A patch of protein surface made largely of aromatic rings, aliphatic side chains and glycines gives a binder few charges to pair with. The chemical problem is to cover its nonpolar parts closely without crowding them or stranding polar groups away from water. Here the patch lay across helices and a loop of the Conodipine-M alpha chain from Mytilus, and the binder was a nanobody. Every structure and every effect on binding described here was computed, not measured.

Target sequence: MFSRISLITLLCLSPWFARGDKCQTNQYINGCSIPLGIHLFFQDTFTPSCNRHDICYFCADHYGKTKEDCDSTFHTNMKSACNNVNKRFLLPAHYRCTAAAYTYFEAVSGFAGFAFEKPSPAWCAESWTKSCLFLS

Starting nanobody: QVQLVESGGGLVQAGDSLRLSCAASGRTVPLAAMGWFRQAPGKERERVASIRLSDGRTDYADSVKGRFTISRDNAKRTLYLQMNTLKPEDTAVYYCAALSNEFELYWGQGTQVTVSS

Backbone model:
């Protein structure tokens, strides 16, 4: 007698499953390959944070942010990544992770200034870039 | 393992020049970068200049560009900072730092530079 309206209108609940994080899957990232050519402990753990930091070094100038803003956000993101270390591991693994994050932060703060782009390249105007400069 | 010793600080007049030296001694470990940092009273330590050791590429803080020059002598394991046209705002303790290929960060004890007007 009456057709029920399909609940397909709930497709709006799916749009966030349609994309990966563009901060992690673009042509401009270089991971934790910093211009210093050094060994990096916890590299896999920190790669998502490094990718966002790479975009920040390109695009901070476009958004009125500084190198210091990028480095501070990088440190916070890496500390957050250490919370994702498997909880079955001992507390020393978490402590070593946060110690490594601080060393990464000191290294870019002190020695990565030549990698900071000013002025920002034109592609920084693309809408996806802004989210890469903030906490993940 | 690596010891860094700064020298060449002192009291000078505004407009004068000064050259800082940083001698690396102790165990030989591969270094990725070296740099000069400074800390004025009541302020955070700031980067002044750095050099990437693989290719000699340099970087400077905006406040010192054109006045300061970082260089090194590999044979003597010595880093230099030539500071020209000094200003009272350059007054600080100057630190040498080195980053190893194994991600170890070494600091010197610092040398005082005071620039009077």
């Amino acid at each position: 007698m009456f057709s029920r309206i399909s609940l397909i209108t709930l497709l709006c609940l799916s749009p966030w499953f349609a994309r990966g994080d563009k901060c992690q899957t673009n042509q401009y990232i270089n991971g934790c390959s910093i211009p210093l050519g050094i060994h990096l402990f916890f590299q896999d753990t920190f790669t998502p944070s490094c990718n966002r930091h790479d975009i920040c070094y390109f695009c901070a100038d476009h958004y009125g942010k500084t190198k210091e803003d990028c480095d501070s956000t990088f440190h916070t993101n890496m500390k957050s990544a250490c919370n994702n270390v498997n909880k079955r591991f001992l507390l020393p693994a978490h402590y070593r992770c946060t110690a490594a994050a601080y060393t990464y932060f000191e290294a870019v703060s002190g020695f990565a200034g030549f990698a900071f782009e000013k002025p920002s390249p034109a592609w920084c105007a693309e809408s996806w870039t802004k989210s890469c400069l903030f906490l993940s | 393992q690596v010891q860094l010793v700064e020298s060449g600080g002192g009291l000078v007049q505004a407009g004068d020049s000064l050259r800082l030296s940083c001698a690396a001694s102790g165990r030989t470990v591969p270094l990725a970068a070296m740099g000069w940092f400074r800390q004025a009273p009541g302020k955070e330590r700031e980067r002044v200049a750095s050099i990437r050791l693989s290719d000699g590429r340099t970087d400077y803080a905006d406040s010192v560009k054109g006045r300061f020059t970082i260089s090194r002598d590999n044979a003597k394991r010595t880093l230099y900072l030539q500071m020209n046209t000094l200003k009272p705002e350059d007054t600080a303790v100057y630190y040498c730092a080195a980053l190893s290929n194994e991600f170890e960060l070494y600091w010197g004890q610092g040398t005082q530079v005071t620039v009077s007007s």

Residues are numbered sequentially along each chain, not by an antibody scheme. In the starting model, the nanobody's Ala33, Phe37, Leu99 and Leu105 gathered around target Phe111, while Arg52, Arg57 and Asp59 in its CDR2 loop met target Phe114. A script chose the mutations, applying each round to the incumbent, the best design so far.

## Round 1: D59N

D59N left the ranking about where it was, and the starting design stayed the incumbent. Asp59 had rested against target Gly113 and Phe114. The neutral asparagine lost the Phe114 contact but hydrogen-bonded to the Gly113 backbone. Contacts also appeared elsewhere, including a hydrogen bond from binder Arg57 to the Phe114 backbone, without any clear net benefit.

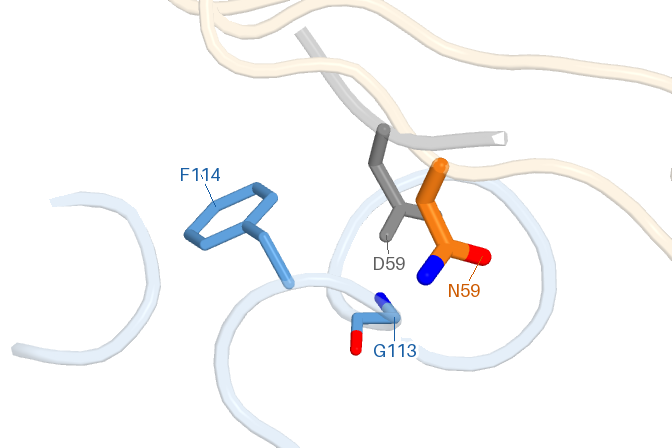
D59N beside target Gly113 and Phe114, with the old side chain in gray, the new one in orange and target residues in blue. These views use one predicted model apiece and draw its polar contacts as dashes; the text follows the consensus of the predictions, so the two can differ.

## Round 2: R52F

R52F ranked lower and was dropped. Arg52 had lain against target Phe114, and a second aromatic ring might seem a natural partner there. The variant could not be placed reliably on the target, however, so its contacts are unknown. Perhaps a rigid ring fitted less easily than a flexible chain with a charged tip.

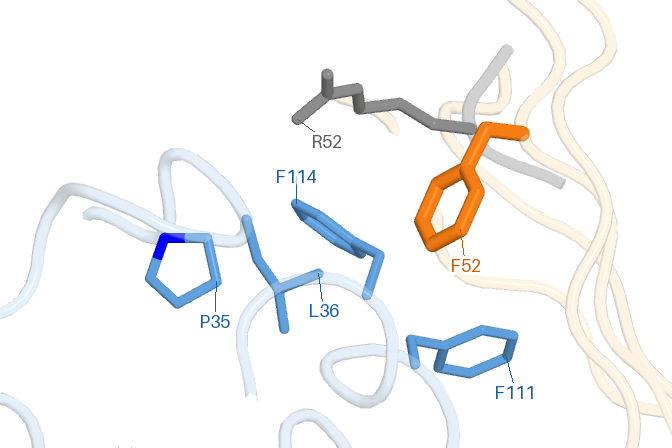
R52F with target Pro35, Leu36, Phe111 and Phe114.

## Round 3: A33I+N101F+L105Y

With A33I+N101F+L105Y, the design ranked below the incumbent. Binder Ala33 and Leu105 had both touched target Phe111, while Asn101 only grazed the target loop around Ile38. All three replacements added bulk, so crowding is plausible, but the modelled complex was too uncertain to show it or to single out one mutation.

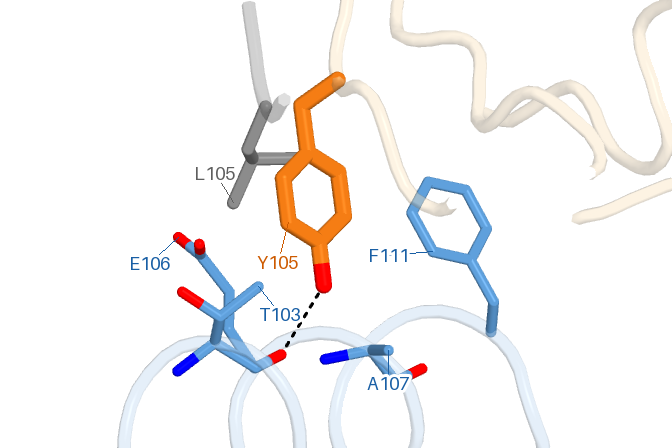
L105Y with target Thr103, Glu106, Ala107 and Phe111.

## Round 4: S50R+R57K

The CDR2 pair S50R+R57K also ranked lower. Ser50 had just brushed target Gly110 and Phe111, and Arg57 had leaned on Phe114. No dependable arrangement emerged for the variant. A long, charged arginine may have been hard to house where a serine had sat, though this round could not separate the two mutations.

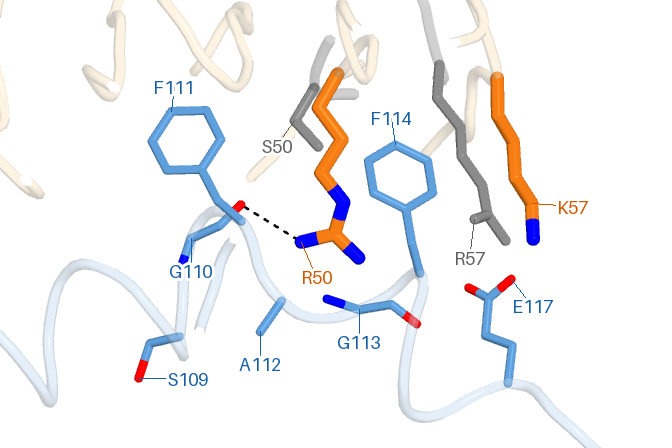
S50R+R57K near target Gly110, Phe111, Gly113 and Phe114.

## Round 5: G35Y+R52F+R57K

G35Y+R52F+R57K ranked far lower. Binder Gly35 had sat at the edge of target Phe111, and both arginines had contacted Phe114. The new contacts could not be modelled with confidence. Since the drop exceeded that of R52F alone, the other mutations probably added to the cost, perhaps because tyrosine needed room that glycine did not.

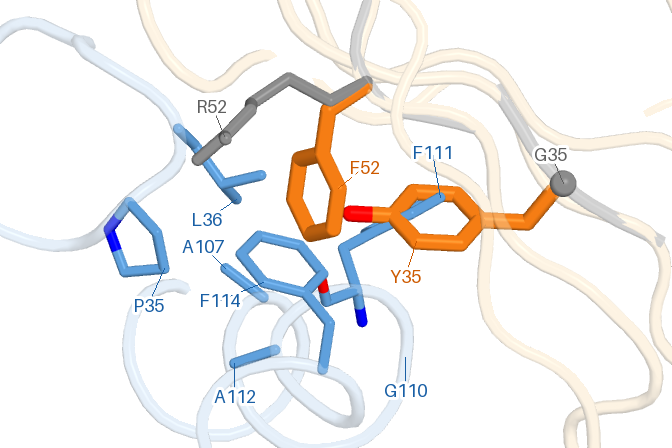
G35Y+R52F, laid onto the earlier design's pose, with target Leu36, Ala107, Phe111 and Phe114.

## Round 6: R57M+S100L+L105H

A lower rank followed R57M+S100L+L105H, leaving the starting design in place. Methionine removed a charge beside target Phe114, leucine enlarged a residue that scarcely reached target Ile38, and histidine put a polar ring where leucine had met target Glu106 and Phe111. Without a trustworthy model of the complex, the cause remained open.

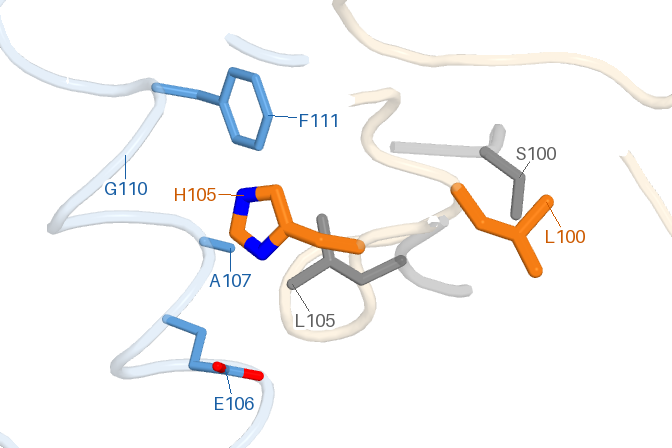
S100L+L105H, laid onto the earlier design's pose, with target Glu106, Ala107, Gly110 and Phe111.

## Round 7: A32H+F103L

A32H+F103L ranked higher and became the incumbent. In CDR1, Ala32 had hardly reached target Leu36, whereas histidine lay against Pro35, Leu36 and Ile38. In CDR3, Leu103 kept the phenylalanine's contacts with target Ile38, Leu40 and Thr103 but gave up Tyr104 and Ala107. Binder Leu99 picked up Ala107.

Fuller coverage of the target's hydrophobic loop is a reasonable explanation, although the credit belongs to the pair.

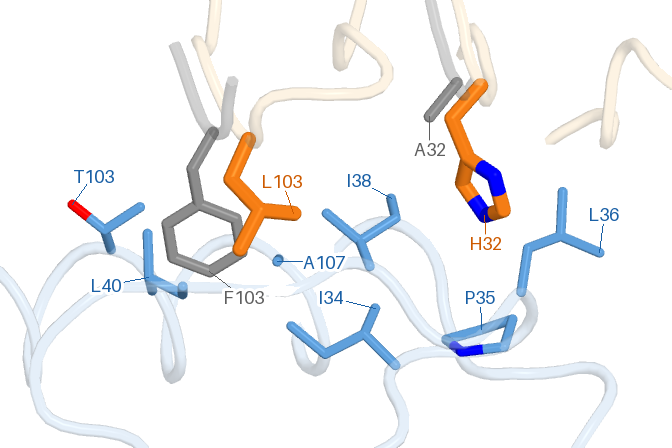
A32H+F103L with target Pro35, Leu36, Ile38, Leu40 and Thr103.

## Round 8: R57K+L105F

R57K+L105F ranked about level with the new incumbent and was not kept. Lysine did what Arg57 was by then doing, touching target Phe114 and hydrogen-bonding to its backbone. Phe105 retained leucine's contacts with target Glu106 and Phe111 and added Ala107, while the binder's framework Arg47 lost touch with Gly110. Small gains and losses may have cancelled.

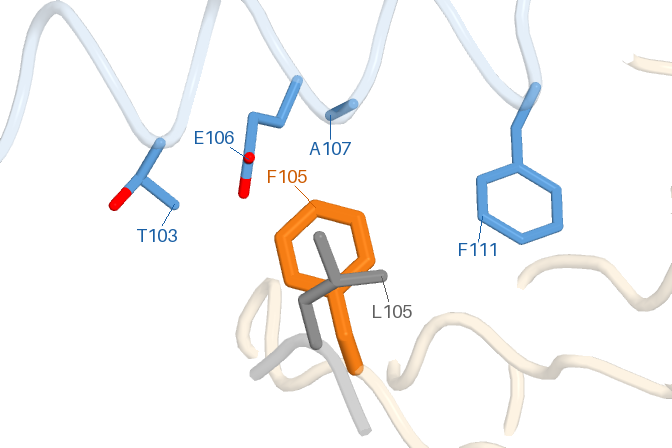
L105F with target Thr103, Glu106, Ala107 and Phe111.

## Round 9: N101V

On its own, N101V ranked lower. Asparagine and valine alike only skimmed target Ile38, so the local contacts did not explain the result. Elsewhere, binder Asp62 gained a salt bridge to target Lys118, and binder Arg47 lost its Gly110 contact. A branched, nonpolar valine may have suited the CDR3 loop itself less well, and Asn101 stayed.

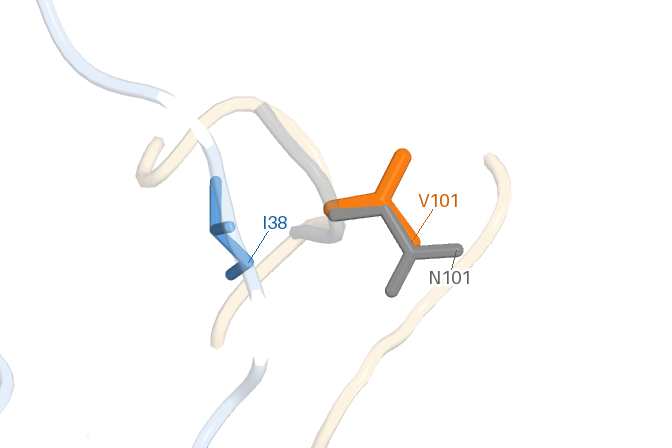
N101V beside target Ile38.

## Round 10: A33S

A33S moved the design higher and was carried forward. This CDR1 residue touched target Phe111 both before and after. Serine adds a hydroxyl while remaining small, but no new hydrogen bond to the target appeared, and the contacts left the gain unexplained.

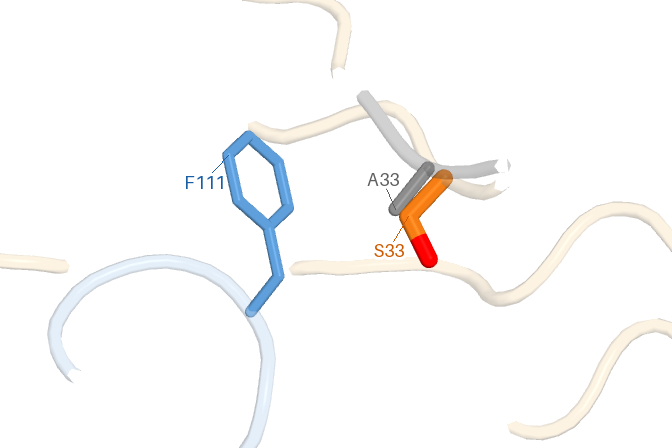
A33S beside target Phe111.

## Round 11: S50T

S50T ranked lower and was set aside. Threonine's extra methyl group turned serine's glancing approach to target Gly110 and Phe111 into real packing against Phe111. Closer contact with a nonpolar ring is often favorable, but in this background it was not enough, for reasons the contacts did not reveal.

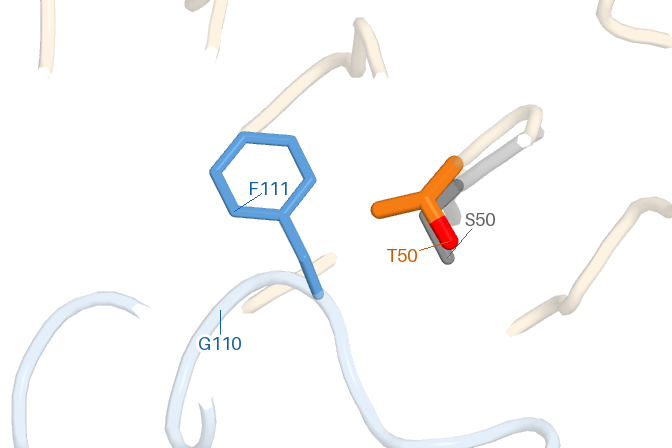
S50T beside target Gly110 and Phe111.

## Round 12: S50T+R52K

S50T+R52K roughly tied with the incumbent, which held its place. Thr50 again met target Phe111, and Lys52 took over arginine's contact with Phe114. Comparison with round 11 suggests that lysine offset the cost of threonine. It keeps the positive charge with a smaller tip, which may have let these nearby CDR2 residues settle together.

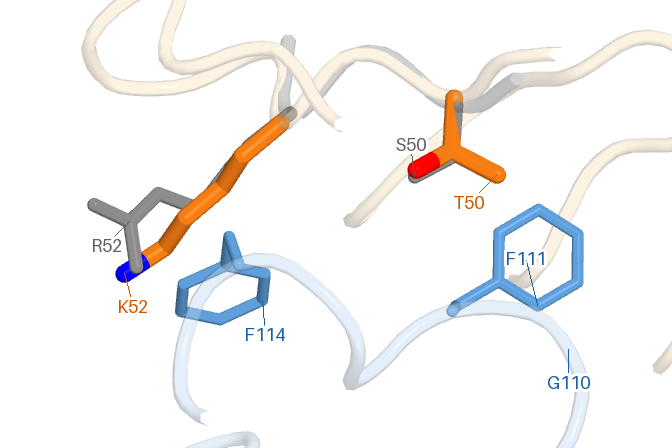
S50T+R52K with target Gly110, Phe111 and Phe114.

## Round 13: D59F+N101V+L105F

The ranking was essentially unchanged by D59F+N101V+L105F, so none of them was adopted. Phe59 touched target Gly113 but lost aspartate's contact with Phe114, and Val101 remained on the fringe of Ile38. Phe105 again added target Ala107, and binder Arg47 gained a hydrogen bond to the backbone of target Ser109. Since N101V alone had been costly earlier, the other mutations may have compensated for it.

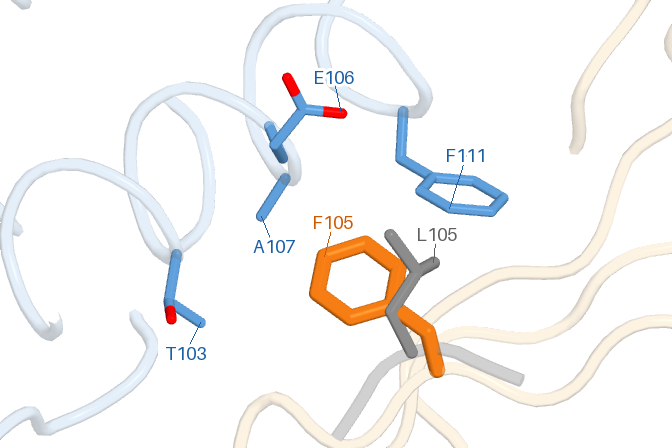
L105F near target Thr103, Glu106, Ala107 and Phe111.

## Round 14: S50T+R52K+L105F

S50T+R52K+L105F ranked higher, and all three mutations entered the incumbent. Thr50 pressed against target Phe111, Lys52 stayed on Phe114, and Phe105 spanned Glu106, Ala107 and Phe111. The gain came even though binder Arg57 lost its hydrogen bond to the Phe114 backbone.

Only L105F separated this variant from that of round 12, so it made the difference here, plausibly by covering more of the target helix with its broad ring. The variants carrying it in rounds 8 and 13 had merely tied, which suggests that the payoff depended on the accompanying residues.

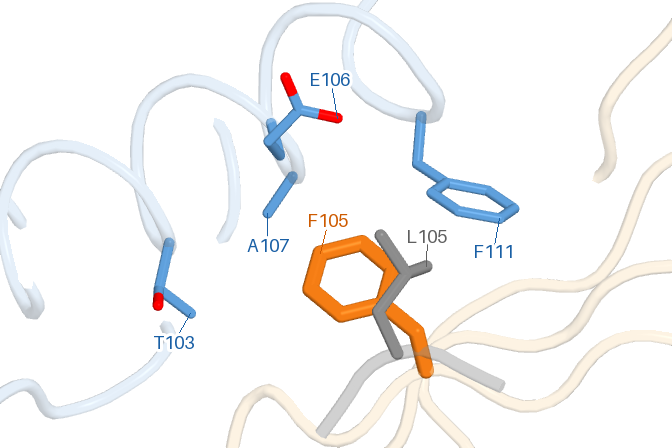
L105F alongside target Thr103, Glu106, Ala107 and Phe111.

## Round 15: H32L+N101V+L103F

H32L+N101V+L103F sent the design far lower. In the incumbent, His32 touched target Leu36 and Ile38 and hydrogen-bonded to the Leu36 backbone. Leucine, whose side chain cannot make that bond, touched Pro35 and Leu36 only. Binder Phe103 gained target Pro35 and Ala107 but lost Ile38, as did binder Leu99, while Val101 still barely reached it.

Uncovering Ile38 and losing the hydrogen bond probably both mattered, but no single mutation could be blamed.

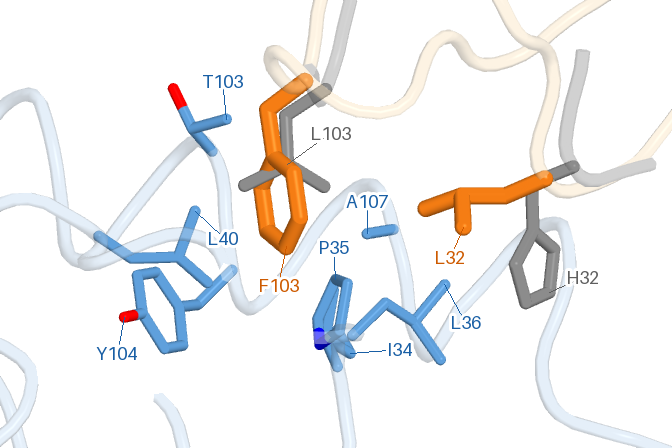
H32L+L103F with target Pro35, Leu36, Leu40, Tyr104 and Ala107.

## Round 16: L99I+L103F

The CDR3 pair L99I+L103F ranked lower. Isoleucine, which branches nearer the backbone than leucine, kept target Ala107 and Phe111 but no longer reached Ile38. Phe103 held all of Leu103's contacts, which by now included target Tyr104, and added Ala107. Thinner coverage of Ile38 again accompanied a decline, although the larger ring may also have contributed.

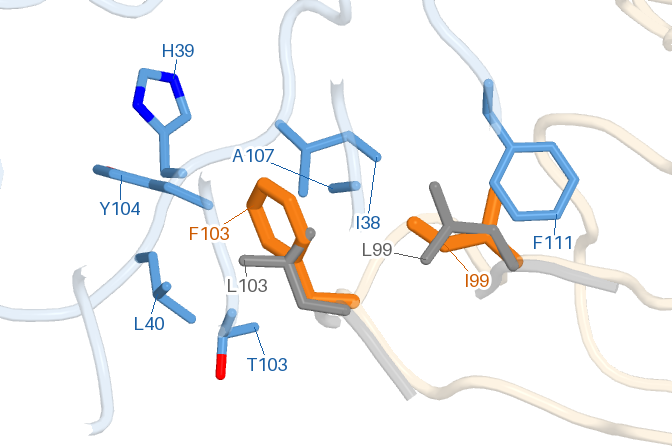
L99I+L103F with target Ile38, Leu40, Tyr104, Ala107 and Phe111.

## Round 17: K52R+F105T

K52R+F105T came in lower, and the incumbent stood. Arg52 touched target Phe114 as lysine had, while the small Thr105 kept Phe111 but lost Glu106 and Ala107. Binder Arg57 regained its hydrogen bond to the Phe114 backbone, and binder Leu99 slipped off Ile38. Reduced nonpolar coverage could explain the result, as could restoring the Thr50 and Arg52 combination of round 11.

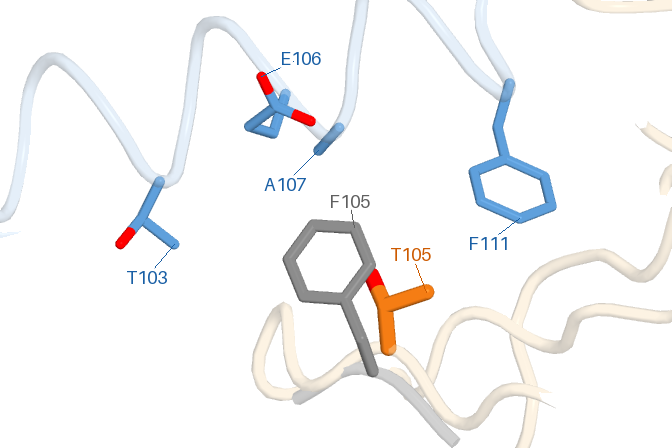
F105T with target Thr103, Glu106, Ala107 and Phe111.

## The design and the site

The best design was that of round 14, carrying A32H+A33S+S50T+R52K+F103L+L105F. It ranked far higher than the start, and its interface was predicted with confidence.

Final nanobody: QVQLVESGGGLVQAGDSLRLSCAASGRTVPLHSMGWFRQAPGKERERVATIKLSDGRTDYADSVKGRFTISRDNAKRTLYLQMNTLKPEDTAVYYCAALSNELEFYWGQGTQVTVSS

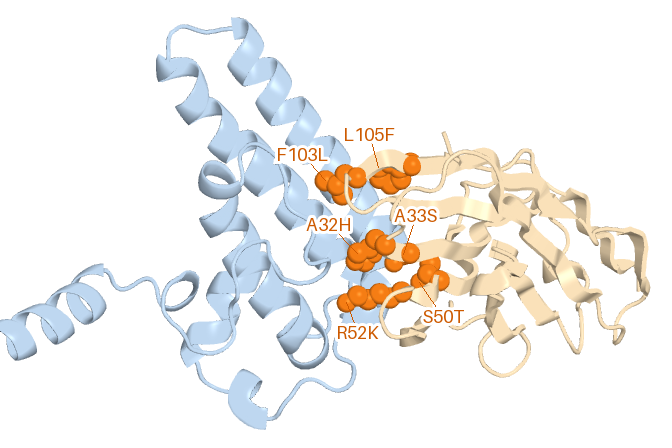
The whole final complex, with the target in pale blue, the nanobody in pale orange and side chains that differ from the start as orange spheres.

The predictions favored a binder that surrounded target Phe111 while also covering the loop around Ile38. The nanobody met Phe111 with small side chains at Ser33 and Thr50 and aromatic ones at Phe37 and Phe105, and its Leu99 bridged Phe111 and Ile38. At the loop, the favored pairing was an aliphatic Leu103 with His32, whose ring could both pack and hydrogen-bond. Target Phe114 was met by the long, flexible chains of Lys52 and Arg57, along with Asp59. Thr50 held up only when paired with Lys52.

The predictions argued against phenylalanine at binder position 52 and valine alone at 101. Less directly, because the mutations came in groups, they disfavored bulky residues at 33, 35 and 50, a small polar residue at 105, and changes that uncovered target Ile38. An extra hydrogen bond or salt bridge was no guarantee of a higher rank, and what the modelled site appeared to reward most was side chains sized to fit its nonpolar surface together.